# Editing a nanobody against an ArsR family regulator

The target is an ArsR family transcriptional regulator from Methanosarcina.

Target sequence: MKKYIFTAFAVGMMRSNLITILLSSEKRTNLLILLKEKPRTIEEINNELDTNSVAILPQLKKLKENGLVIQEKKIYKLSLLGKIIVRKMDSLVKAFRRLENDCK

Starting nanobody, numbered sequentially like the target: QVQLQESGGGSVQAGGSLRLSCVASGSIFEISTTDWYRQAPGKQRELVAGISSNGRTRYGDFVKGRFTISRDNAKNTVYLQMDSLKPEDTAVYYCAAAASTEDDYYDVYWGHGTQVTVSS

Here is the predicted structure of the unmutated complex.
């Protein structure tokens, strides 16, 4: 009854959450860009982003829960989905710039 | 399975000192960092100090050399020495740790907080 309506709302929130994850946090965006370059340990991430594990682990957990990052032992890397989404984001930004120029 | 217990809070006059302790217990495989955060009423929680497993320290900008974080690995205890305390340091101070209870998988654990009150 109301359970399955709430479940459908939660699924819709998961898709909105992916867009939010990609666009709403500079830390998460920088994480994705950093991991696009190569897989890294938590210590490498902390050093490159000038952060600490308490601050960054919740961000990594969100990316893992949403299927964008995978962890193999101490190594974090983009999943296949993560690589595709980051590449599409970059292509989309370039397409918007071309569209703006053409509409002049 | 990781528990953090803060202690050493209390009331002190401006210019005074307090030493906070954070004891970690439970099924701990490895601790990556241990931090102190603080939160005053109506304000956002902010980093006070942090110490990593390799001994590197970080401090919030407002600390300006007044606080010192240290660690005793034998006791799984992290200390925050707070000197030259000001009324604006009045807050609940929280210990937080990034720790694993199984190999290679970290999570964040929080203590319950200890009140620090600095009177004019």
């Amino acid at each position: 009854m109301k359970k399955y309506i709430f479940t459908a709302f939660a699924v819709g929130m998961m898709r909105s959450n992916l867009i939010t994850i990609l666009l709403s946090s500079e830390k998460r965006t920088n994480l994705l860009i950093l991991l696009k370059e190569k897989p890294r340990t938590i210590e490498e991430i902390n050093n490159e982003l000038d952060t600490n594990s308490v601050a960054i682990l919740p961000q990594l957990k969100k990316l893992k829960e949403n299927g964008l990052v995978i962890q193999e032992k101490k190594i974090y890397k983009l999943s296949l989905l993560g690589k595709i989404i980051v590449r599409k984001m970059d292509s989309l930004v370039k397409a918007f710039r071309r569209l703006e120029n053409d509409c002049k | 399975q990781v528990q953090l217990q803060e202690s050493g809070g209390g009331s002190v006059q401006a210019g005074g000192s307090l030493r906070l302790s954070c004891v970690a217990s439970g099924s701990i495989f490895e601790i990556s960092t241990t931090d102190w955060y603080r939160q005053a009423p109506g304000k956002q929680r902010e980093l006070v100090a942090g110490i990593s497993s390799n001994g590197r320290t970080r401090y919030g900008d407002f600390v300006k050399g007044r606080f010192t974080i240290s660690r005793d690995n034998a006791k799984n205890t992290v200390y925050l020495q707070m000197d030259s305390l000001k009324p604006e340091d009045t807050a609940v101070y929280y210990c937080a740790a990034a720790a694993s209870t199984e190999d290679d998988y970290y999570d964040v654990y929080w203590g319950h907080g200890t009140q620090v009150t600095v009177s004019s």

All structures and binding outcomes here are computed predictions, not measurements.

## 1. D104->E

Binder D104, in CDR3, made a backbone hydrogen bond to target Q71 and rested against K73 and K74. Under D104->E, predicted affinity held steady, so the starting design remained the template, the best design so far. Glutamate only grazed those residues, suggesting that their contacts mattered little at this stage.

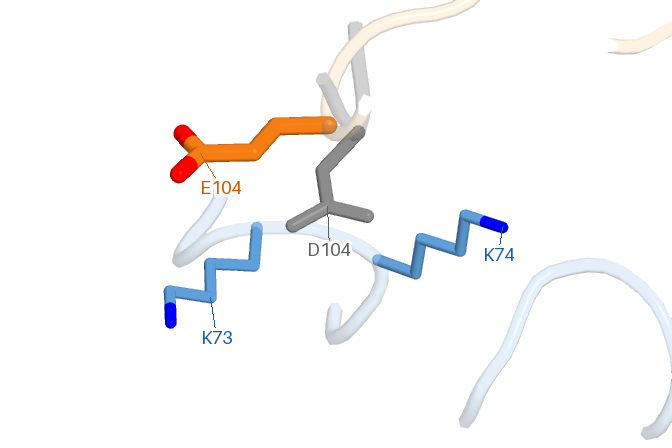
D104->E beside target K73 and K74, with the old side chain gray, the new one orange and target residues blue. These views use one predicted model apiece and draw its polar contacts as dashes; the text goes by what most predictions agree on, which may be fewer bonds.

## 2. E30->V/A97->P

Binder E30, in CDR1, formed a salt bridge with target K74, while A97, in CDR3, brushed target V54. When the pair was modeled, the complex was greatly destabilized. No reliable pose emerged, so the lost charge and proline's constraint on the backbone were both possible causes.

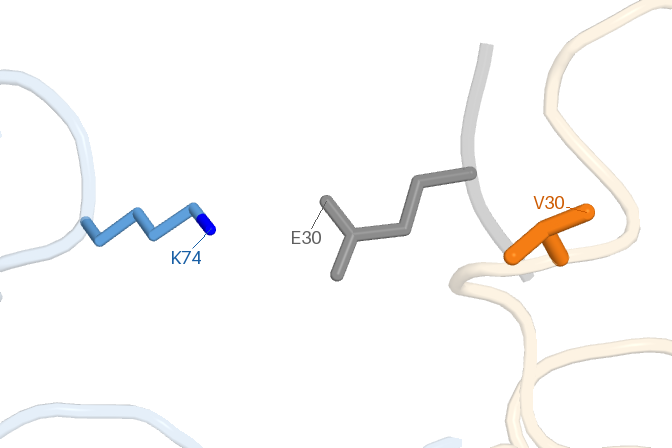
E30->V near target K74, with the variant laid onto the template's pose.

## 3. S32->N/Y105->E

Binder S32, in CDR1, hydrogen-bonded to target S53, and Y105, in CDR3, lay against target Q71. With both edits introduced, predicted binding improved, and this variant became the template.

N32 kept the bond to target S53 and added one to E43, as its longer amide side chain allows. Binder E105 formed a salt bridge with target K64, while D104 lost contact with target K74. Either new polar interaction could explain the gain.

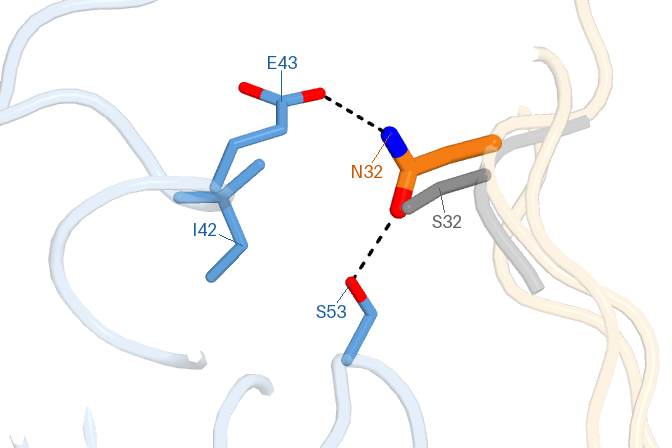
S32->N beside target I42, E43 and S53.

## 4. E105->T

Binder E105 held the new salt bridge to target K64. For E105->T, expected binding was on par with the template's, and glutamate stayed. Threonine gave up the bridge and only skimmed target Q71, suggesting that the charge pair was dispensable. Exposed salt bridges often add little because water competes for both partners.

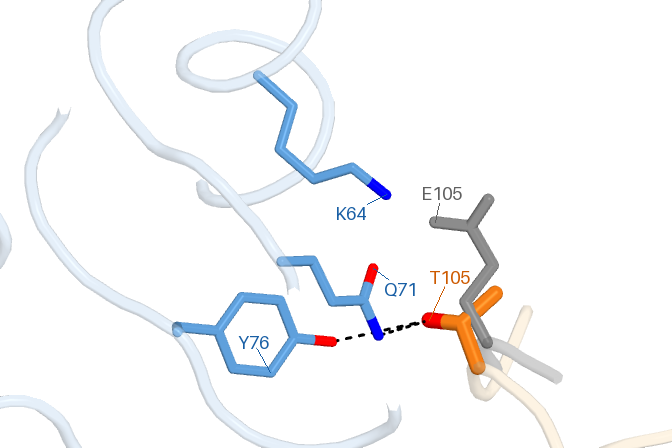
E105->T with target K64, Q71 and Y76.

## 5. N32->S/R56->H

Binder N32 hydrogen-bonded to target E43 and S53, whereas R56, in CDR2, had no lasting contact. The predicted effect on affinity was detrimental. Serine kept only the bond to target S53, and H56 found no partner. The lost E43 bond was the likelier cause, although the histidine edit could not be excluded.

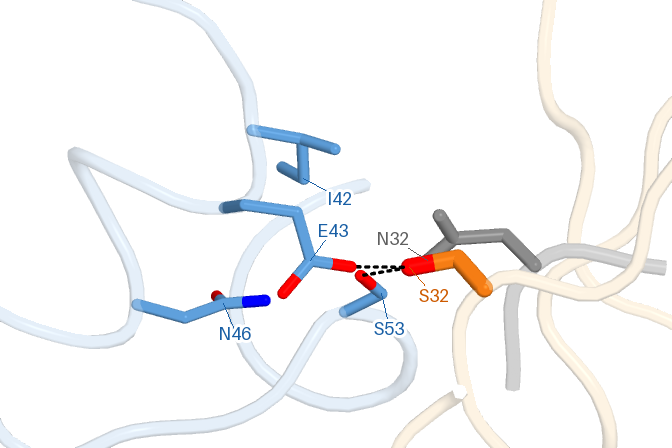
N32->S among target I42, E43, N46 and S53.

## 6. R58->Y

Binder R58, in CDR2, formed a salt bridge with target D50, touched T51 and hydrogen-bonded to the backbone of both. Under R58->Y, predicted affinity went up, and the edit was carried forward.

Tyrosine settled against target N52, which lost its hydrogen bond to binder D35. A flat ring may suit this target loop better than a flexible, charged chain, but the contacts alone did not explain why giving up those bonds helped.

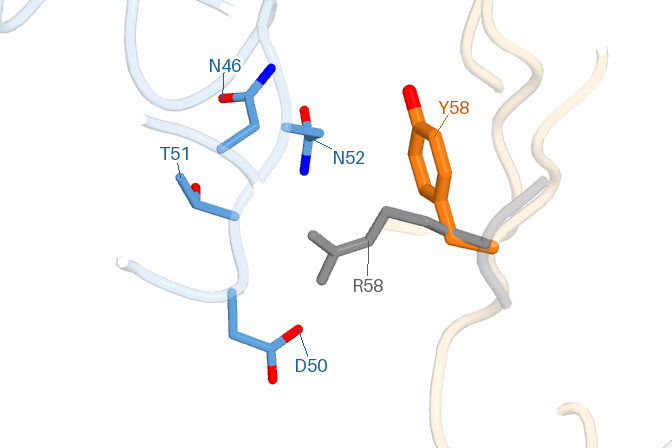
R58->Y near target N46, D50, T51 and N52.

## 7. V108->P

Binder V108, in CDR3, sat against V54 and L57 on a target helix. When V108->P was modeled, the complex was about as stable as before, and valine stayed. Proline retained the L57 contact, but both it and binder D35 lost V54. Binder D104 gained target K73 and K74 as Y106 left K74, so the changes may have balanced out.

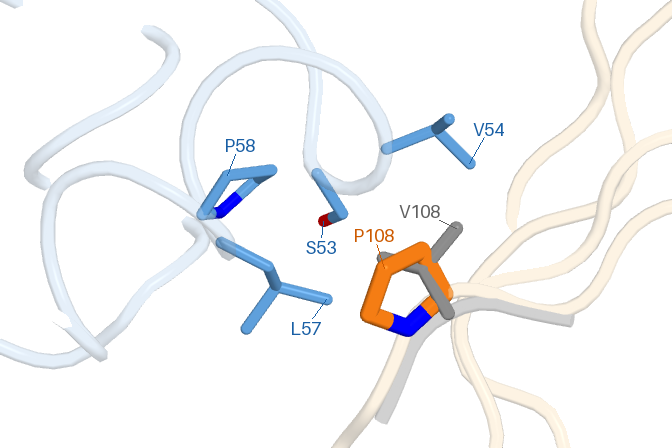
V108->P beside target S53, V54, L57 and P58.

## 8. D35->W

Binder D35, in CDR1, touched target V54. Introducing D35->W into the template sharply weakened predicted binding. The variant could not be placed with confidence, but tryptophan was plausibly too bulky for a position so close to the target helix.

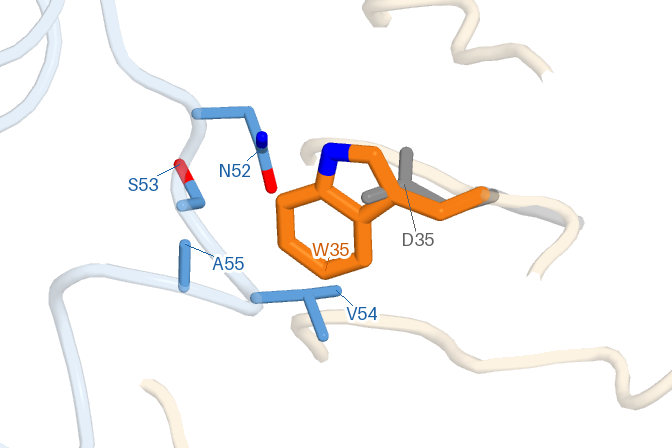
D35->W laid onto the template's pose, near target N52, S53, V54 and A55.

## 9. R56->L/E105->Q

Binder R56 lightly touched target T51, and E105 paired with target K64. This variant was expected to bind about as well as the template, which was retained.

Leucine made no stable contact, and neutral glutamine lost the salt bridge. Elsewhere, binder D107 paired with target K61 and D104 engaged target Q71 and K73, while Y106 left target K74. The K64 bridge again looked optional, though the new contacts may have compensated.

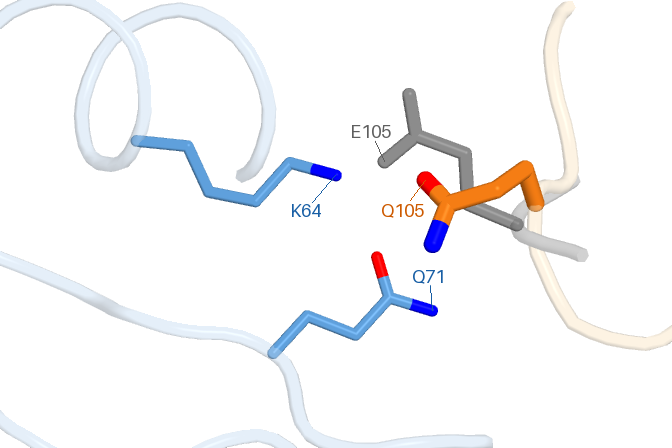
E105->Q with target K64 and Q71.

## 10. V108->L

Binder V108 contacted the hydrophobic side chains of target V54 and L57. The computed effect of V108->L on affinity was unfavorable. Leucine kept both contacts and reached target P58, and binder D103 paired with target K73, but binder A98 came off target S53. The larger side chain may have nudged CDR3 out of position despite touching more of the target.

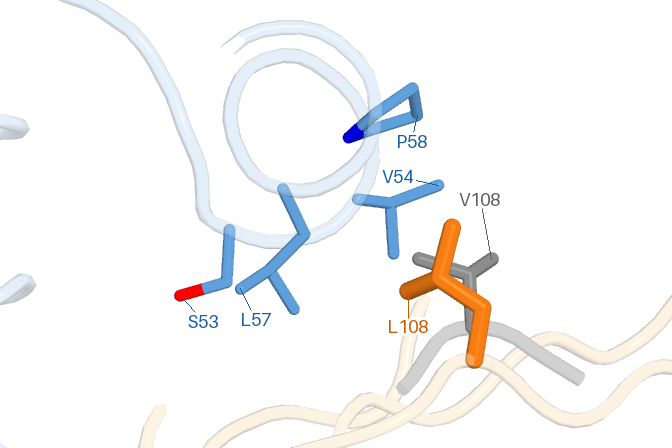
V108->L among target S53, V54, L57 and P58.

## 11. T33->R

Binder T33, in CDR1, rested against target S53. Under T33->R, predicted affinity fell steeply. Arginine lay against target N52, which lost its contact with binder Y58. Binder W110 also lost target V54, although D104 gained target K73. The long side chain probably crowded the neighboring interface.

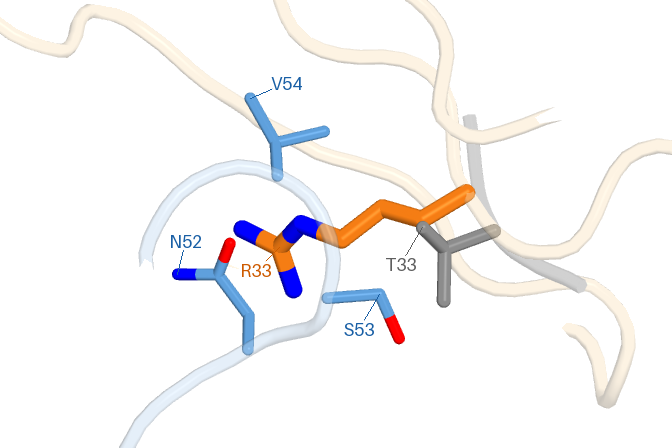
T33->R beside target N52, S53 and V54.

## 12. Y58->A/D107->Y

Binder Y58 leaned on target N52, and D107, in CDR3, grazed target L57. Expected binding for this variant was weaker than the template's. Neither new residue held a consistent contact. Removing the ring from N52 was a likely cost, but the edit at 107 may have contributed.

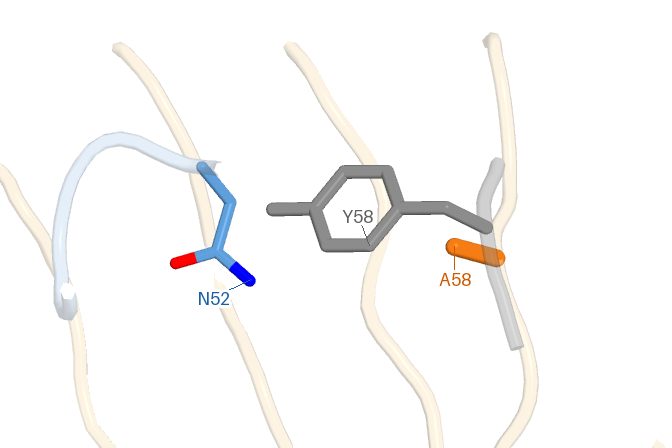
Y58->A near target N52.

## 13. D104->Y

In the template, binder D104 had only a glancing contact with target K74. When D104->Y was modeled, the complex was stabilized, making this the new template.

Y104 lay along target K73 and K74 and made a backbone hydrogen bond to Q71. Binder D107 gained a salt bridge with target K61, while Y106 lost target I42 and K74. Aromatic rings can sit well against lysine's hydrocarbon stem, but similar contacts had seemed dispensable in variant 1, so the benefit may have come from a wider adjustment of CDR3.

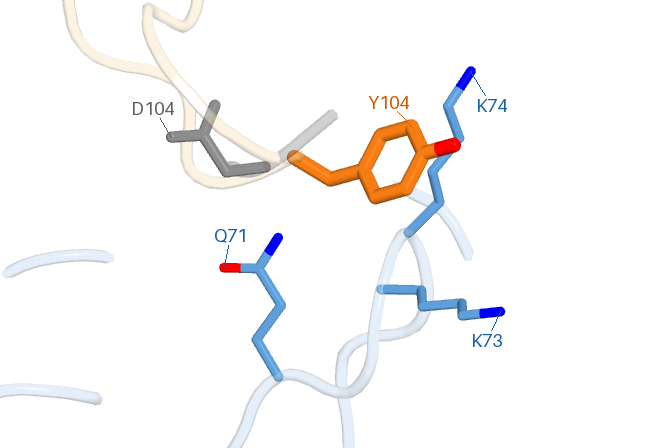
D104->Y with target Q71, K73 and K74.

## 14. N32->V/Y58->G

Binder N32 hydrogen-bonded to target S53, and Y58 contacted target N52. Introducing both edits greatly weakened predicted binding.

Valine touched target I42 and E43, but its side chain cannot hydrogen-bond, and glycine lost hold of N52. New hydrogen bonds joined binder T33 to target S53 and binder S53 to target E43, while binder A96 lost target V54. These bonds apparently could not replace the amide and the ring.

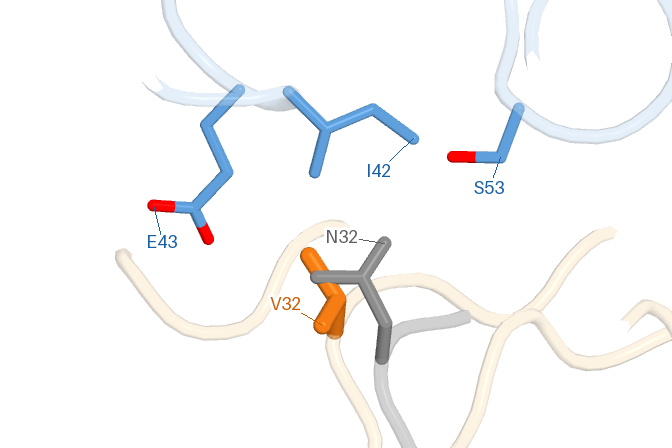
N32->V beside target I42, E43 and S53.

## 15. T33->S/V108->N

Binder T33 touched target S53, and V108 touched target V54 and L57. The predicted effect on affinity was beneficial, and both edits entered the template.

S33 only brushed target S53 and V54. N108 kept valine's contacts and added a hydrogen bond to the backbone of target V54, while binder Y106 regained target I42. The added bond offers a plausible explanation, since neither proline nor leucine has a side chain able to make it, but serine's contribution was not tested separately.

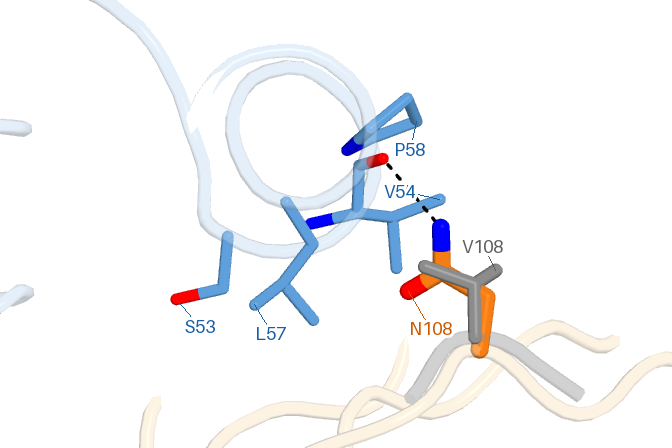
V108->N among target S53, V54, L57 and P58.

## 16. Y104->E/E105->T

Binder Y104 engaged target Q71, K73 and K74, while E105 now only skimmed target K64 and Q71. Under these edits, predicted affinity held steady, and the template stood. Both replacements preserved those contacts, though binder D107 lost its bridge to target K61. A bond made through the backbone needs no particular side chain, which may explain the tolerance at 104.

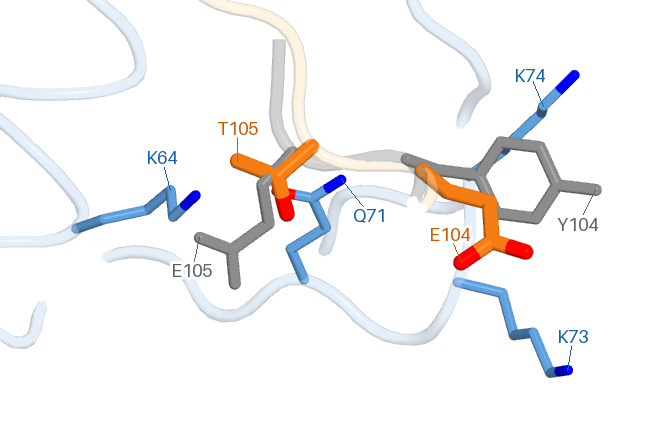
Y104->E/E105->T with target K64, Q71, K73 and K74.

## 17. D107->S/N108->D

Binder D107 paired with target K61, and N108 contacted target L57 and bonded to the V54 backbone. When these edits were modeled, the complex was severely destabilized, leaving no trustworthy pose. Aspartate's side chain cannot donate a hydrogen bond and is costly to bury beside hydrophobic residues. That may have mattered more than the K61 bridge, which variant 16 had lost without apparent cost.

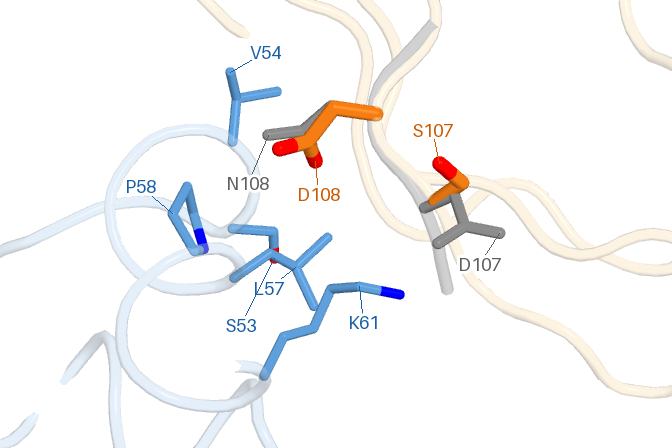
D107->S/N108->D laid onto the template's pose, near target V54, L57 and K61.

## 18. Y104->T/E105->V

Binder Y104 bonded to target Q71 and lay against K73 and K74, while E105 grazed target K64 and Q71. Expected binding was on par with the template's, so neither edit was kept. Those contacts persisted, and T104 added a hydrogen bond to the backbone of target K73, perhaps offsetting the loss of binder D107's bridge to target K61.

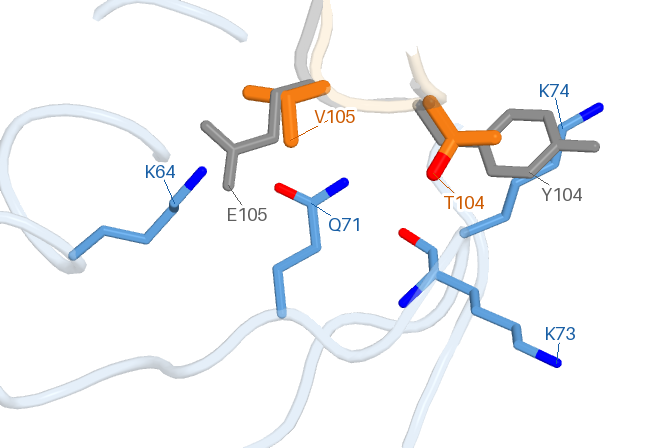
Y104->T/E105->V beside target K64, Q71, K73 and K74.

## 19. A98->P/Y104->D

Binder A98, in CDR3, sat against target S53, and Y104 contacted target Q71, K73 and K74. With both edits in the template, predicted binding was much weaker, and the pose was uncertain. Restoring aspartate undid an earlier gain, and proline may also have distorted the base of CDR3.

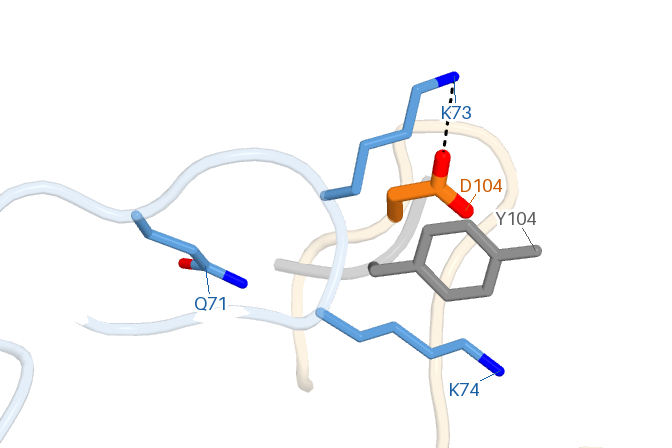
Y104->D near target Q71, K73 and K74.

## The final design

Variant 15 was the best overall, with predicted binding far better than the starting design's. It carried S32->N/T33->S/R58->Y/D104->Y/Y105->E/V108->N, and its interface was modeled with confidence.

Final sequence: QVQLQESGGGSVQAGGSLRLSCVASGSIFEINSTDWYRQAPGKQRELVAGISSNGRTYYGDFVKGRFTISRDNAKNTVYLQMDSLKPEDTAVYYCAAAASTEDYEYDNYWGHGTQVTVSS

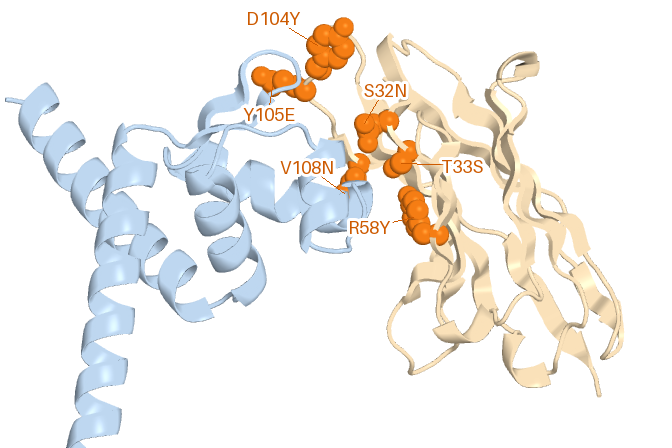
The whole final complex, with the target pale blue, the binder pale orange and side chains that differ from the start as orange spheres.

## What this target wants from a binder

The predictions favor a close fit around target V54 and L57, supplied by binder A96, Y106 and N108 and the framework aromatics Y37 and W110. At 108, they favor a compact side chain that can also hydrogen-bond to the target backbone. Nearby, they favor an amide at binder position 32 for target E43 and S53, small residues at 33 and 98, and tyrosine at 58 against target N52, which also bonds to binder D35 and Y37.

Toward the target's lysines, the favored design pairs binder E30 with K74 and D107 with K61, though the latter bridge appears optional. Binder position 104 contacts target Q71, K73 and K74. Tyrosine was preferred there over aspartate, while glutamate and threonine matched it in paired edits. Position 105 tolerated several side chains.

The predictions argue against tryptophan at 35, arginine at 33 and leucine at 108, all of which add bulk near the target helix. Proline at 97 or 98 and aspartate at 108 also look risky, although each was tested only alongside another edit.